The site on non-specific lipid-transfer protein 2 from celeriac (Apium graveolens var. rapaceum) poses a problem of mixed chemistry. Greasy valine, leucine and isoleucine side chains lie among serine, threonine and asparagine, and a binder has to cover the first kind without stranding the polar groups of the second. Nothing here is measured in a laboratory: the structures are predicted, and each effect is called from a computed assessment of the interface.

The target sequence is: ATCSAVQLSPCLAAITKNTPPSAACCNKLKEQKPCLCGYLKDPNLKNYVNSPGARKTASSCGVALKC

The starting design, a 94-residue minibinder, is: DEDEEEDEAEEEGLSAADRRIYRRVRRRIRRIIRRAIRNREGPNRVDGKLFRFLMRVAEFLGGKSQELMDKIIRLAERRLRRFKRRFRRRARRQ

Computed backbone of the complex, before any changes:
């Protein structure tokens, strides 16, 4: 369901520390997959969601950060 | 009240320095929520502002205090849930 960027908080460690994402992080990314394009287009979020750490995290979870 | 009790419980076990950071972060989150209420911002905008702020806190901590970071995440989640309930009640009455 409902899109919530805060629900991606289990990914914060992986995004900021360049560590492997936890299962909780990957599960949340997969749940939010329909929302990711919206985050990428949001001027307040795009720099954070499109960061090198965020892209590496999504890749490790097998989730494409695409519109 | 309920938030104060949960905040006090979360502060247990934190070093003095980490408690200071937790309290500063709490003040900032309260400010975000108060402004959102005052400006009638919707839940999606508040969600984004809180996540952006959590990212900044995570970058600042650099992984040094994962327990503190987890407590800060729970704090933000609690406040976002309360905001969403308040927002829904107001929308139903209009």
């Amino acid at each position: 369901a409902t899109c919530s960027a805060v629900q991606l908080s289990p990914c914060l460690a992986a995004i900021t520390k360049n560590t492997p994402p936890s299962a909780a992080c990957c599960n949340k990314l997969k749940e939010q997959k329909p929302c990711l394009c919206g985050y990428l287009k949001d001027p307040n979020l795009k720099n954070y969601v499109n960061s090198p750490g965020a892209r590496k995290t999504a890749s490790s979870c097998g989730v494409a950060l695409k519109c | 009240d309920e938030d104060e009790e949960e905040d006090e419980a979360e502060e247990e076990g934190l070093s003095a320095a980490d408690r200071r950071i937790y309290r500063r972060v709490r003040r900032r989150i309260r400010r975000i929520i108060r402004r959102a209420i005052r400006n009638r911002e919707g839940p999606n905008r508040v969600d984004g502002k809180l996540f952006r702020f959590l990212m900044r806190v995570a970058e600042f901590l650099g992984g040094k205090s994962q327990e503190l970071m987890d407590k800060i995440i729970r704090l933000a989640e609690r406040r976002l849930r309360r905001f969403k309930r308040r927002f829904r009640r107001r929308a139903r009455r209009q």

The binder meets the target mainly through helix 3. Its Asp47 hydrogen-bonds to target Ser4 and the backbone of Ala5 and Val6, while its Phe51 lies against Ala5, Val6, Leu8 and Leu12. Binder Met55 covers target Leu12, Ile15 and Tyr48, and Glu59 rests on Thr16. Binder Arg52 and Arg56 hydrogen-bond to target Asn44 and Tyr48, respectively. From helix 4, Ile73 touches target Ser9 and Leu12, and Leu80 touches Val6. Each candidate is built on the incumbent, the best design so far, and compared with it. Substitutions always refer to the binder.

The predicted outcome of Gln66→Phe + Glu77→Phe is a large loss of binding. Both helix 4 positions start at the fringe, grazing target Lys17 and Val6, respectively. Phe66 only brushes Ala13, Phe77 settles against Val6 and Gln7, and binder Ile73 loses target Leu12. The rings may disturb neighboring packing, but their effects cannot be separated.

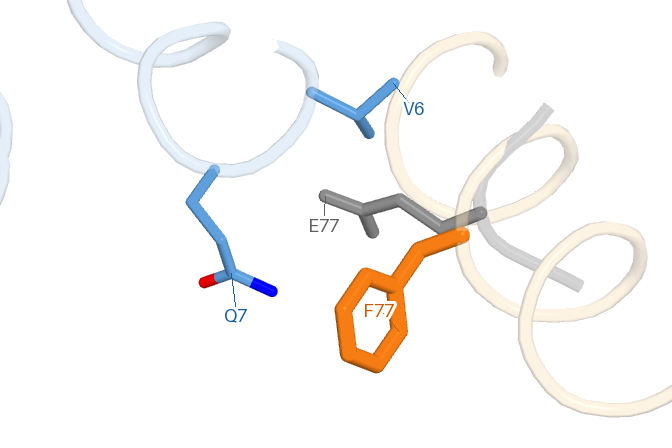
Glu77→Phe beside target Val6 and Gln7, with the old side chain in gray, the new one in orange and the target's residues in blue. The close-ups each come from a single predicted structure, whose polar contacts are dashed; the description keeps to bonds found in a majority of the models.

Leu54→Phe + Glu77→Arg is predicted to reduce affinity. Leu54, on helix 3, lightly touches target Val6, Ser9 and Leu12, and Phe presses more fully against them. Arg77 meets Val6, and binder Met55 gains target Thr16. The added contact does not explain the loss, and either substitution could be responsible.

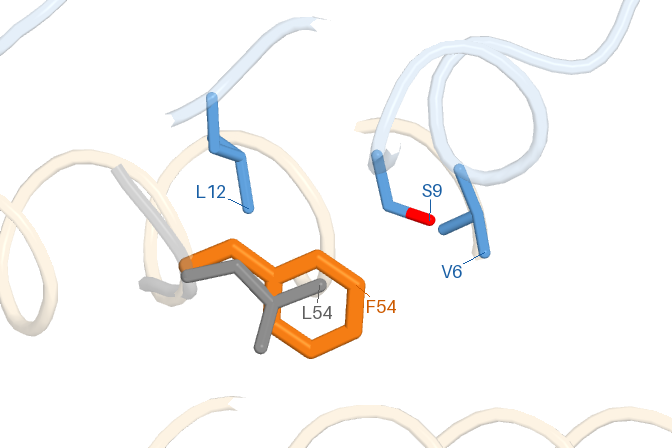
Leu54→Phe with target Val6, Ser9 and Leu12.

Following Glu77→Asp, modelled binding is essentially unaltered. The shorter acid trades a glancing contact with target Val6 for a hydrogen bond to Gln7. Elsewhere, binder Asp47 gains packing on target Ala5, and binder Arg56 loses its bond to Tyr48. These changes may cancel, or each may be worth little.

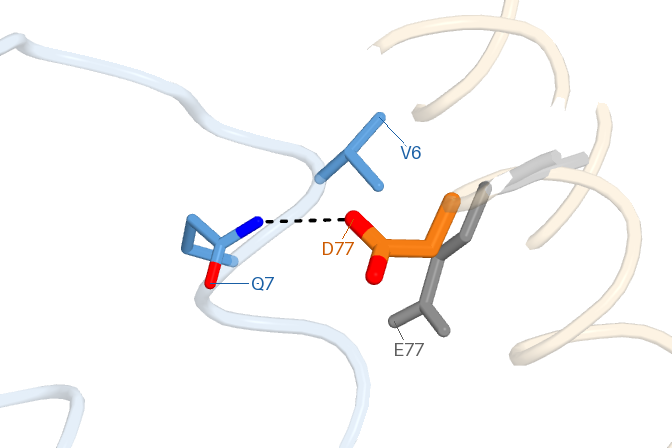
Glu77→Asp near target Val6 and Gln7.

The Gln66→Asn variant is expected to bind about as well as the incumbent. Shortening the amide removes a faint touch on target Lys17 and leaves no lasting contact, which suggests that the touch contributes little.

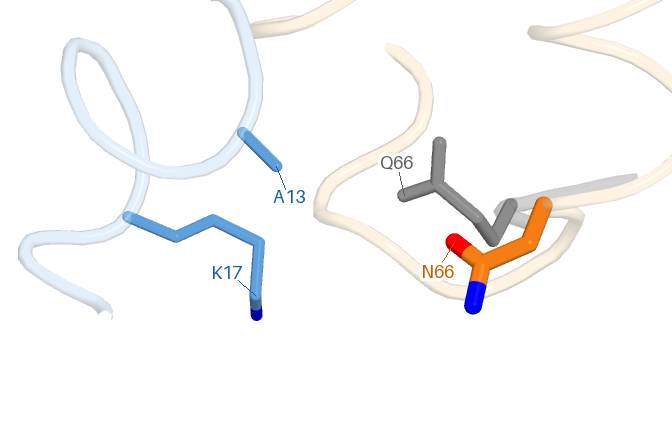
Gln66→Asn with target Ala13 and Lys17.

Lys84→Arg is likely a wash for predicted binding. Both side chains bring a positive charge to this helix 4 position, and both just skim target Ser4. Binder Asp47 again picks up target Ala5, with no evident benefit.

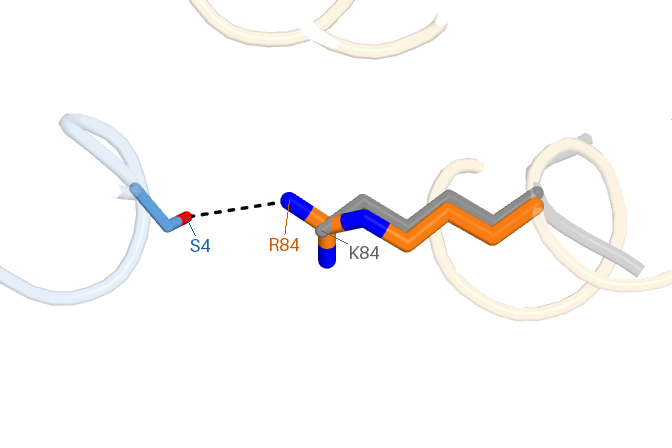
Lys84→Arg near target Ser4.

Under Phe51→Arg, computed binding is far worse. The ring that covered target Ala5, Val6, Leu8 and Leu12 is gone, and the binder can no longer be placed with confidence. A charged group is probably costly to bury against such a nonpolar patch.

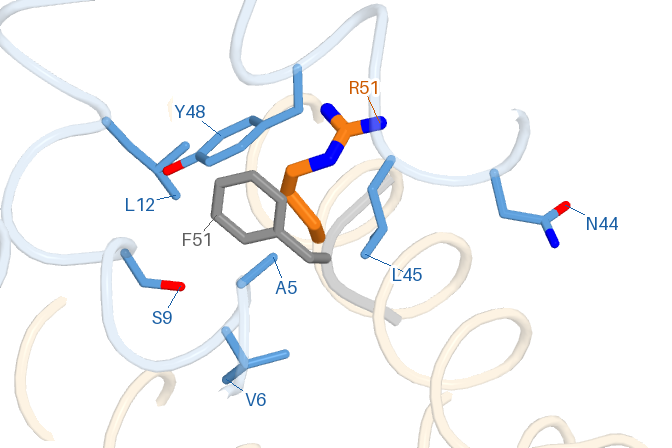
Phe51→Arg amid target Ala5, Val6, Ser9, Leu12, Asn44, Leu45 and Tyr48.

The outcome of Phe51→Trp + Glu59→Ala is a steep fall in predicted binding. Trp keeps the partners of Phe and reaches target Ile15 and Leu45 as well, while Ala59 retains only a trace of the packing on Thr16. Binder Glu77 gains a hydrogen bond to target Ser9. The larger ring may fit poorly, or the Thr16 contact may be missed; this pair cannot tell which.

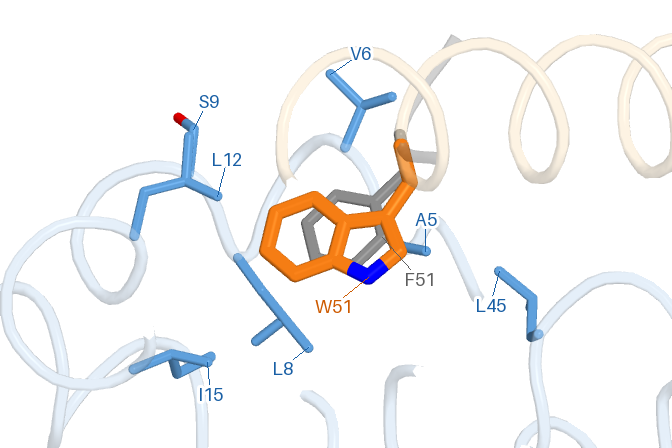
Phe51→Trp with target Ala5, Val6, Leu8, Ser9, Leu12, Ile15 and Leu45.

Phe51→Gly is modelled as affinity-reducing. Without a side chain, the position hardly meets target Ala5, Val6 and Leu45. Binder Met55 also loses target Ile15, and Arg56 loses its bond to Tyr48. The penalty is smaller than with Arg, so leaving this patch bare seems less harmful than putting a charge on it.

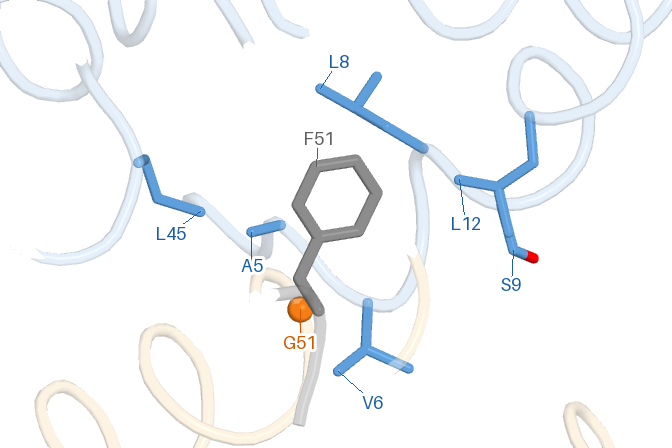
Phe51→Gly with target Ala5, Val6, Leu8, Ser9, Leu12 and Leu45.

Following Leu54→Tyr, predicted binding is sharply reduced. The light contact of Leu with target Val6, Ser9 and Leu12 gives way to a complex with no reliable arrangement. The space may be too tight for a ring, with a hydroxyl adding both length and a need for a polar partner.

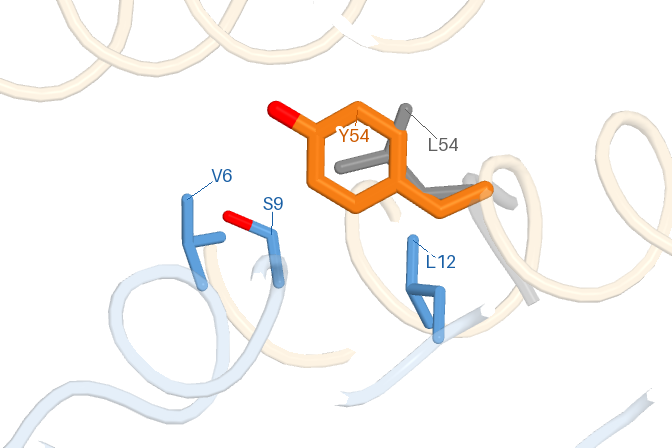
Leu54→Tyr beside target Val6, Ser9 and Leu12.

The Gln66→Leu variant is predicted to be a weaker binder than the incumbent. Leu loses the faint touch on target Lys17 and finds no replacement, while binder Met55 slips off target Ile15. Asn gave up the same Lys17 contact harmlessly, so this fringe position may simply prefer a polar side chain.

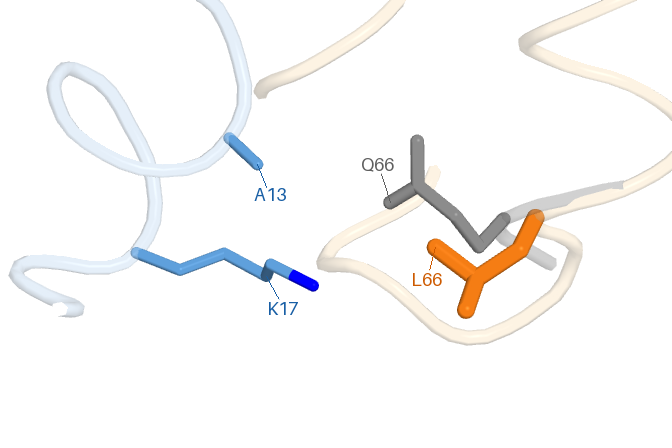
Gln66→Leu with target Ala13 and Lys17.

Arg45→Lys + Phe51→Trp is likely a major setback for modelled binding. On helix 3, Lys45 reaches target Asn44 where Arg had no stable contact, and Trp51 spreads onto Ser9, Ile15 and Tyr48. Meanwhile, binder Asp47 shifts its packing from target Val6 to Ala5, Arg52 stops packing against Asn44, and Arg56 loses its bond to Tyr48. Both Trp51 candidates fare badly, which hints that the ring is oversized, although neither tests it alone.

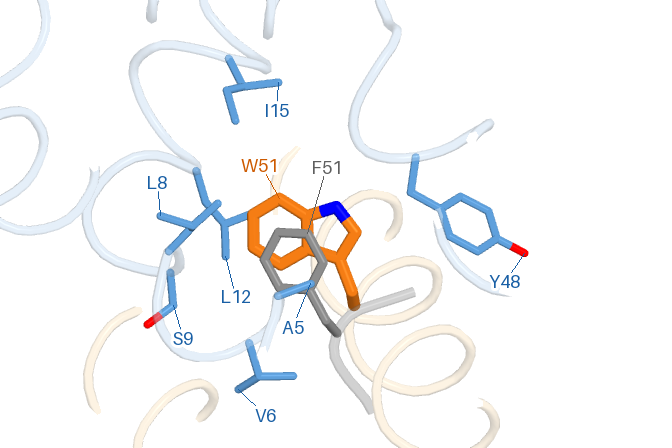
Phe51→Trp with target Ala5, Val6, Leu8, Ser9, Leu12, Ile15 and Tyr48.

Under Glu10→Asp + Arg45→Asn, predicted binding is better, and this candidate becomes the incumbent. Position 10, on helix 1, stays clear of the target before and after. Asn45 makes a hydrogen bond to target Asn44 that Arg did not. A short amide plausibly suits this polar loop residue, but the gain belongs to the pair.

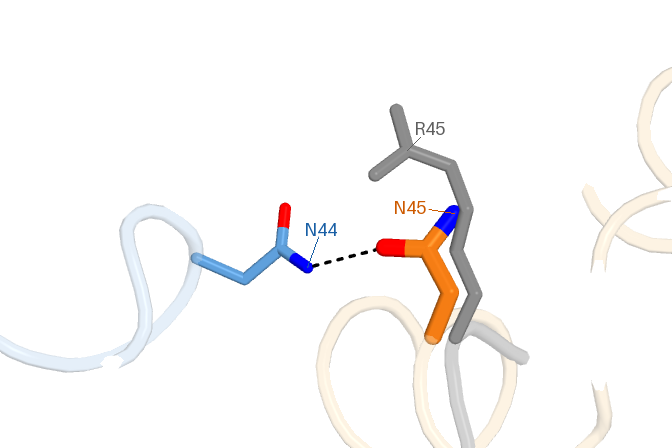
Arg45→Asn beside target Asn44.

The computed outcome of Glu59→Arg + Ile73→Trp is a large loss of binding. Arg59 only grazes target Thr16 and Tyr48, where Glu rested against Thr16. Trp73 keeps Ser9 but exchanges Leu12 for Pro10, and binder Glu77 gains a bond to target Gln7. Either the charge reversal or the added bulk could be at fault.

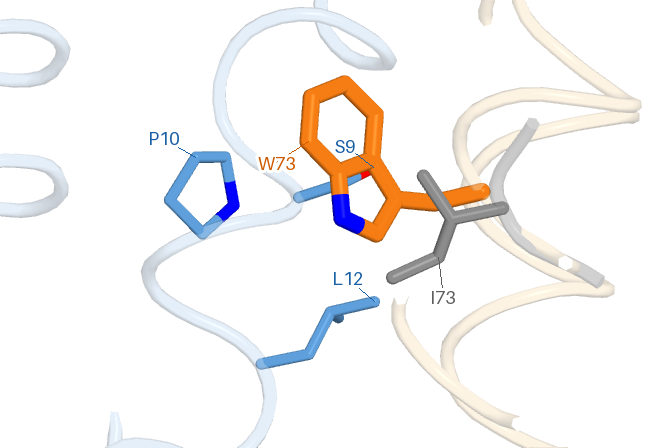
Ile73→Trp with target Ser9, Pro10 and Leu12.

Ala58→Lys + Glu77→Tyr is expected to lower affinity. Ala58, on helix 3, scarcely reaches target Leu12 and Thr16, whereas Lys lies across both and Ala13. Tyr77 leans on Gln7 instead of skimming Val6. Bringing a charge near Leu12 may be costly, though the contacts alone do not explain the decline and Tyr77 could also contribute.

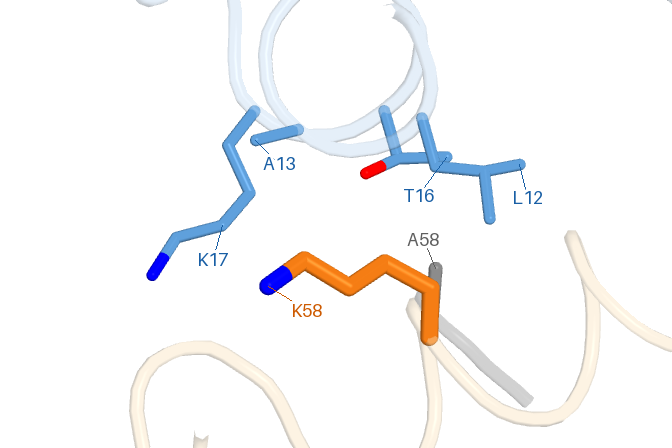
Ala58→Lys with target Leu12, Ala13, Thr16 and Lys17.

Following Met55→Tyr, modelled binding is enhanced, and the substitution is carried forward. Tyr keeps target Leu12, Ile15 and Tyr48 and extends to Thr16. A flat, rigid ring with a polar tip probably covers this mixed surface better than flexible Met does. The gain comes even though binder Asn45 loses its bond to target Asn44 and Ile73 loses Leu12, so neither contact appears essential.

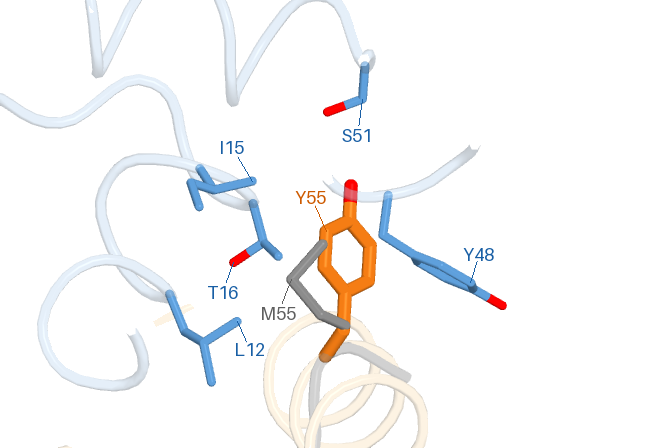
Met55→Tyr among target Leu12, Ile15, Thr16, Tyr48 and Ser51.

The Phe51→Leu + Leu80→His variant is predicted to bind far more weakly than the incumbent. Phe51, which by now also touches target Leu45, gives way to a smaller side chain, and the Leu covering Val6 becomes a polar ring. No dependable binding arrangement emerges. Both substitutions thin the nonpolar cover around Val6, and either might account for the result.

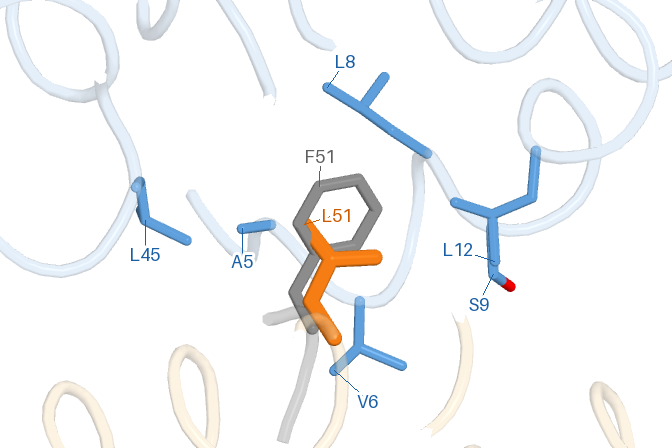
Phe51→Leu with target Ala5, Val6, Leu8, Ser9, Leu12 and Leu45.

Leu54→Thr is likely a serious setback for predicted binding. Thr still brushes target Ser9 and Leu12 but no longer reaches Val6. It is smaller, more polar and less suited to a helix. Taken with the Phe and Tyr candidates, this suggests that Leu supplies a particular size and shape despite its light contact.

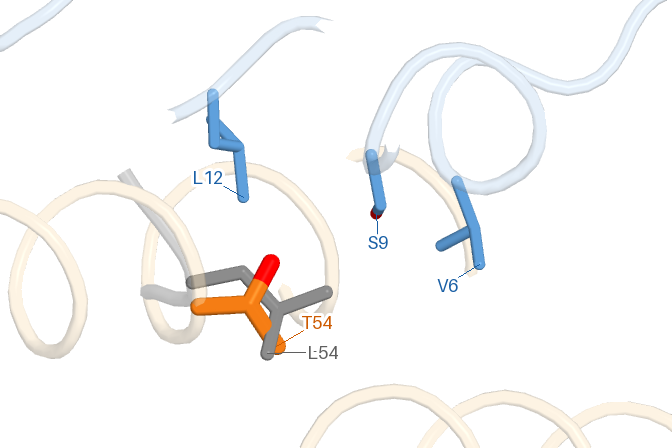
Leu54→Thr beside target Val6, Ser9 and Leu12.

Under Gly48→Ala, computed binding is better, giving a new incumbent. Gly, on helix 3, hardly reaches target Leu45, and the added methyl group sits against it. Binder Asp47 gives up its packing on target Val6. Ala probably fills a small nonpolar gap, and it may also steady the helix.

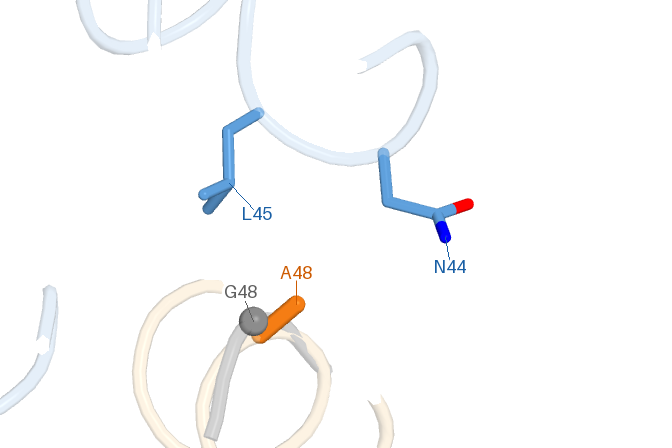
Gly48→Ala with target Asn44 and Leu45.

The predicted outcome of Glu11→Leu + Glu77→Asp is no real change in binding, and the incumbent stands. Position 11, on helix 1, remains away from the target. Asp77 replaces faint contacts with target Val6 and Gln7 by a hydrogen bond to Gln7, which again brings no visible gain, perhaps because water serves that group about as well.

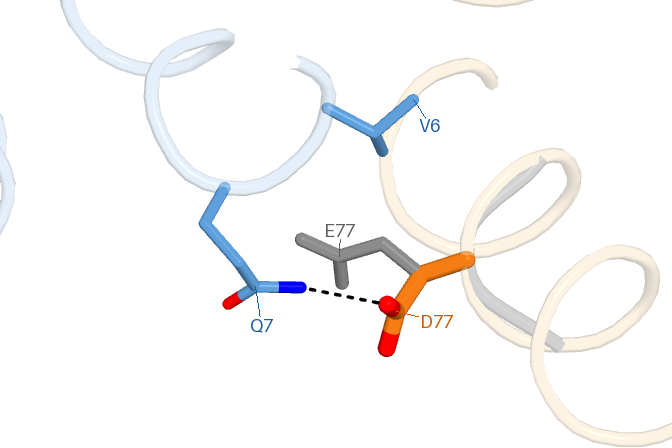
Glu77→Asp near target Val6 and Gln7.

The best design carries Glu10→Asp + Arg45→Asn + Gly48→Ala + Met55→Tyr. It is predicted to bind far better than the starting design, with a confidently modelled interface.

Its sequence is: DEDEEEDEADEEGLSAADRRIYRRVRRRIRRIIRRAIRNREGPNNVDAKLFRFLYRVAEFLGGKSQELMDKIIRLAERRLRRFKRRFRRRARRQ

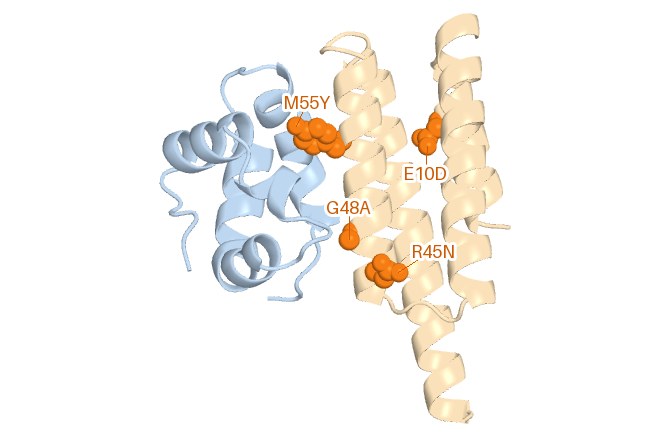
The whole final complex, with the target in pale blue, the binder in pale orange and the side chains that differ from the start as orange spheres.

For this target, the predictions favor a closely fitted, largely nonpolar face on helix 3. That means Phe at binder position 51 over target Ala5, Val6, Leu8, Leu12 and Leu45, Tyr at 55 across Leu12, Ile15, Thr16 and Tyr48, Ala at 48 against Leu45, and Leu at 54. Binder Asp47 supplies hydrogen bonds around target Ser4, and Arg52 bonds to the backbone of Asn44, although neither is ever varied. Binder Glu59, Ile73 and Leu80 complete the interface at target Thr16, Ser9 and Val6, and are replaced only in losing pairs. Asn45 is supported only together with Asp10.

At the binder's fringe, the predictions tolerate conservative polar exchanges at 66, 77 and 84 without rewarding them. They argue against charge or an empty space at 51, Tyr or Thr at 54, and a greasy side chain at 66. Less certainly, they also disfavor Trp or Leu at 51, Phe at 54 and bulky residues at 58, 73 and 77. Extra contact is a poor guide here, since several candidates that touch more of the target are predicted to bind it less well.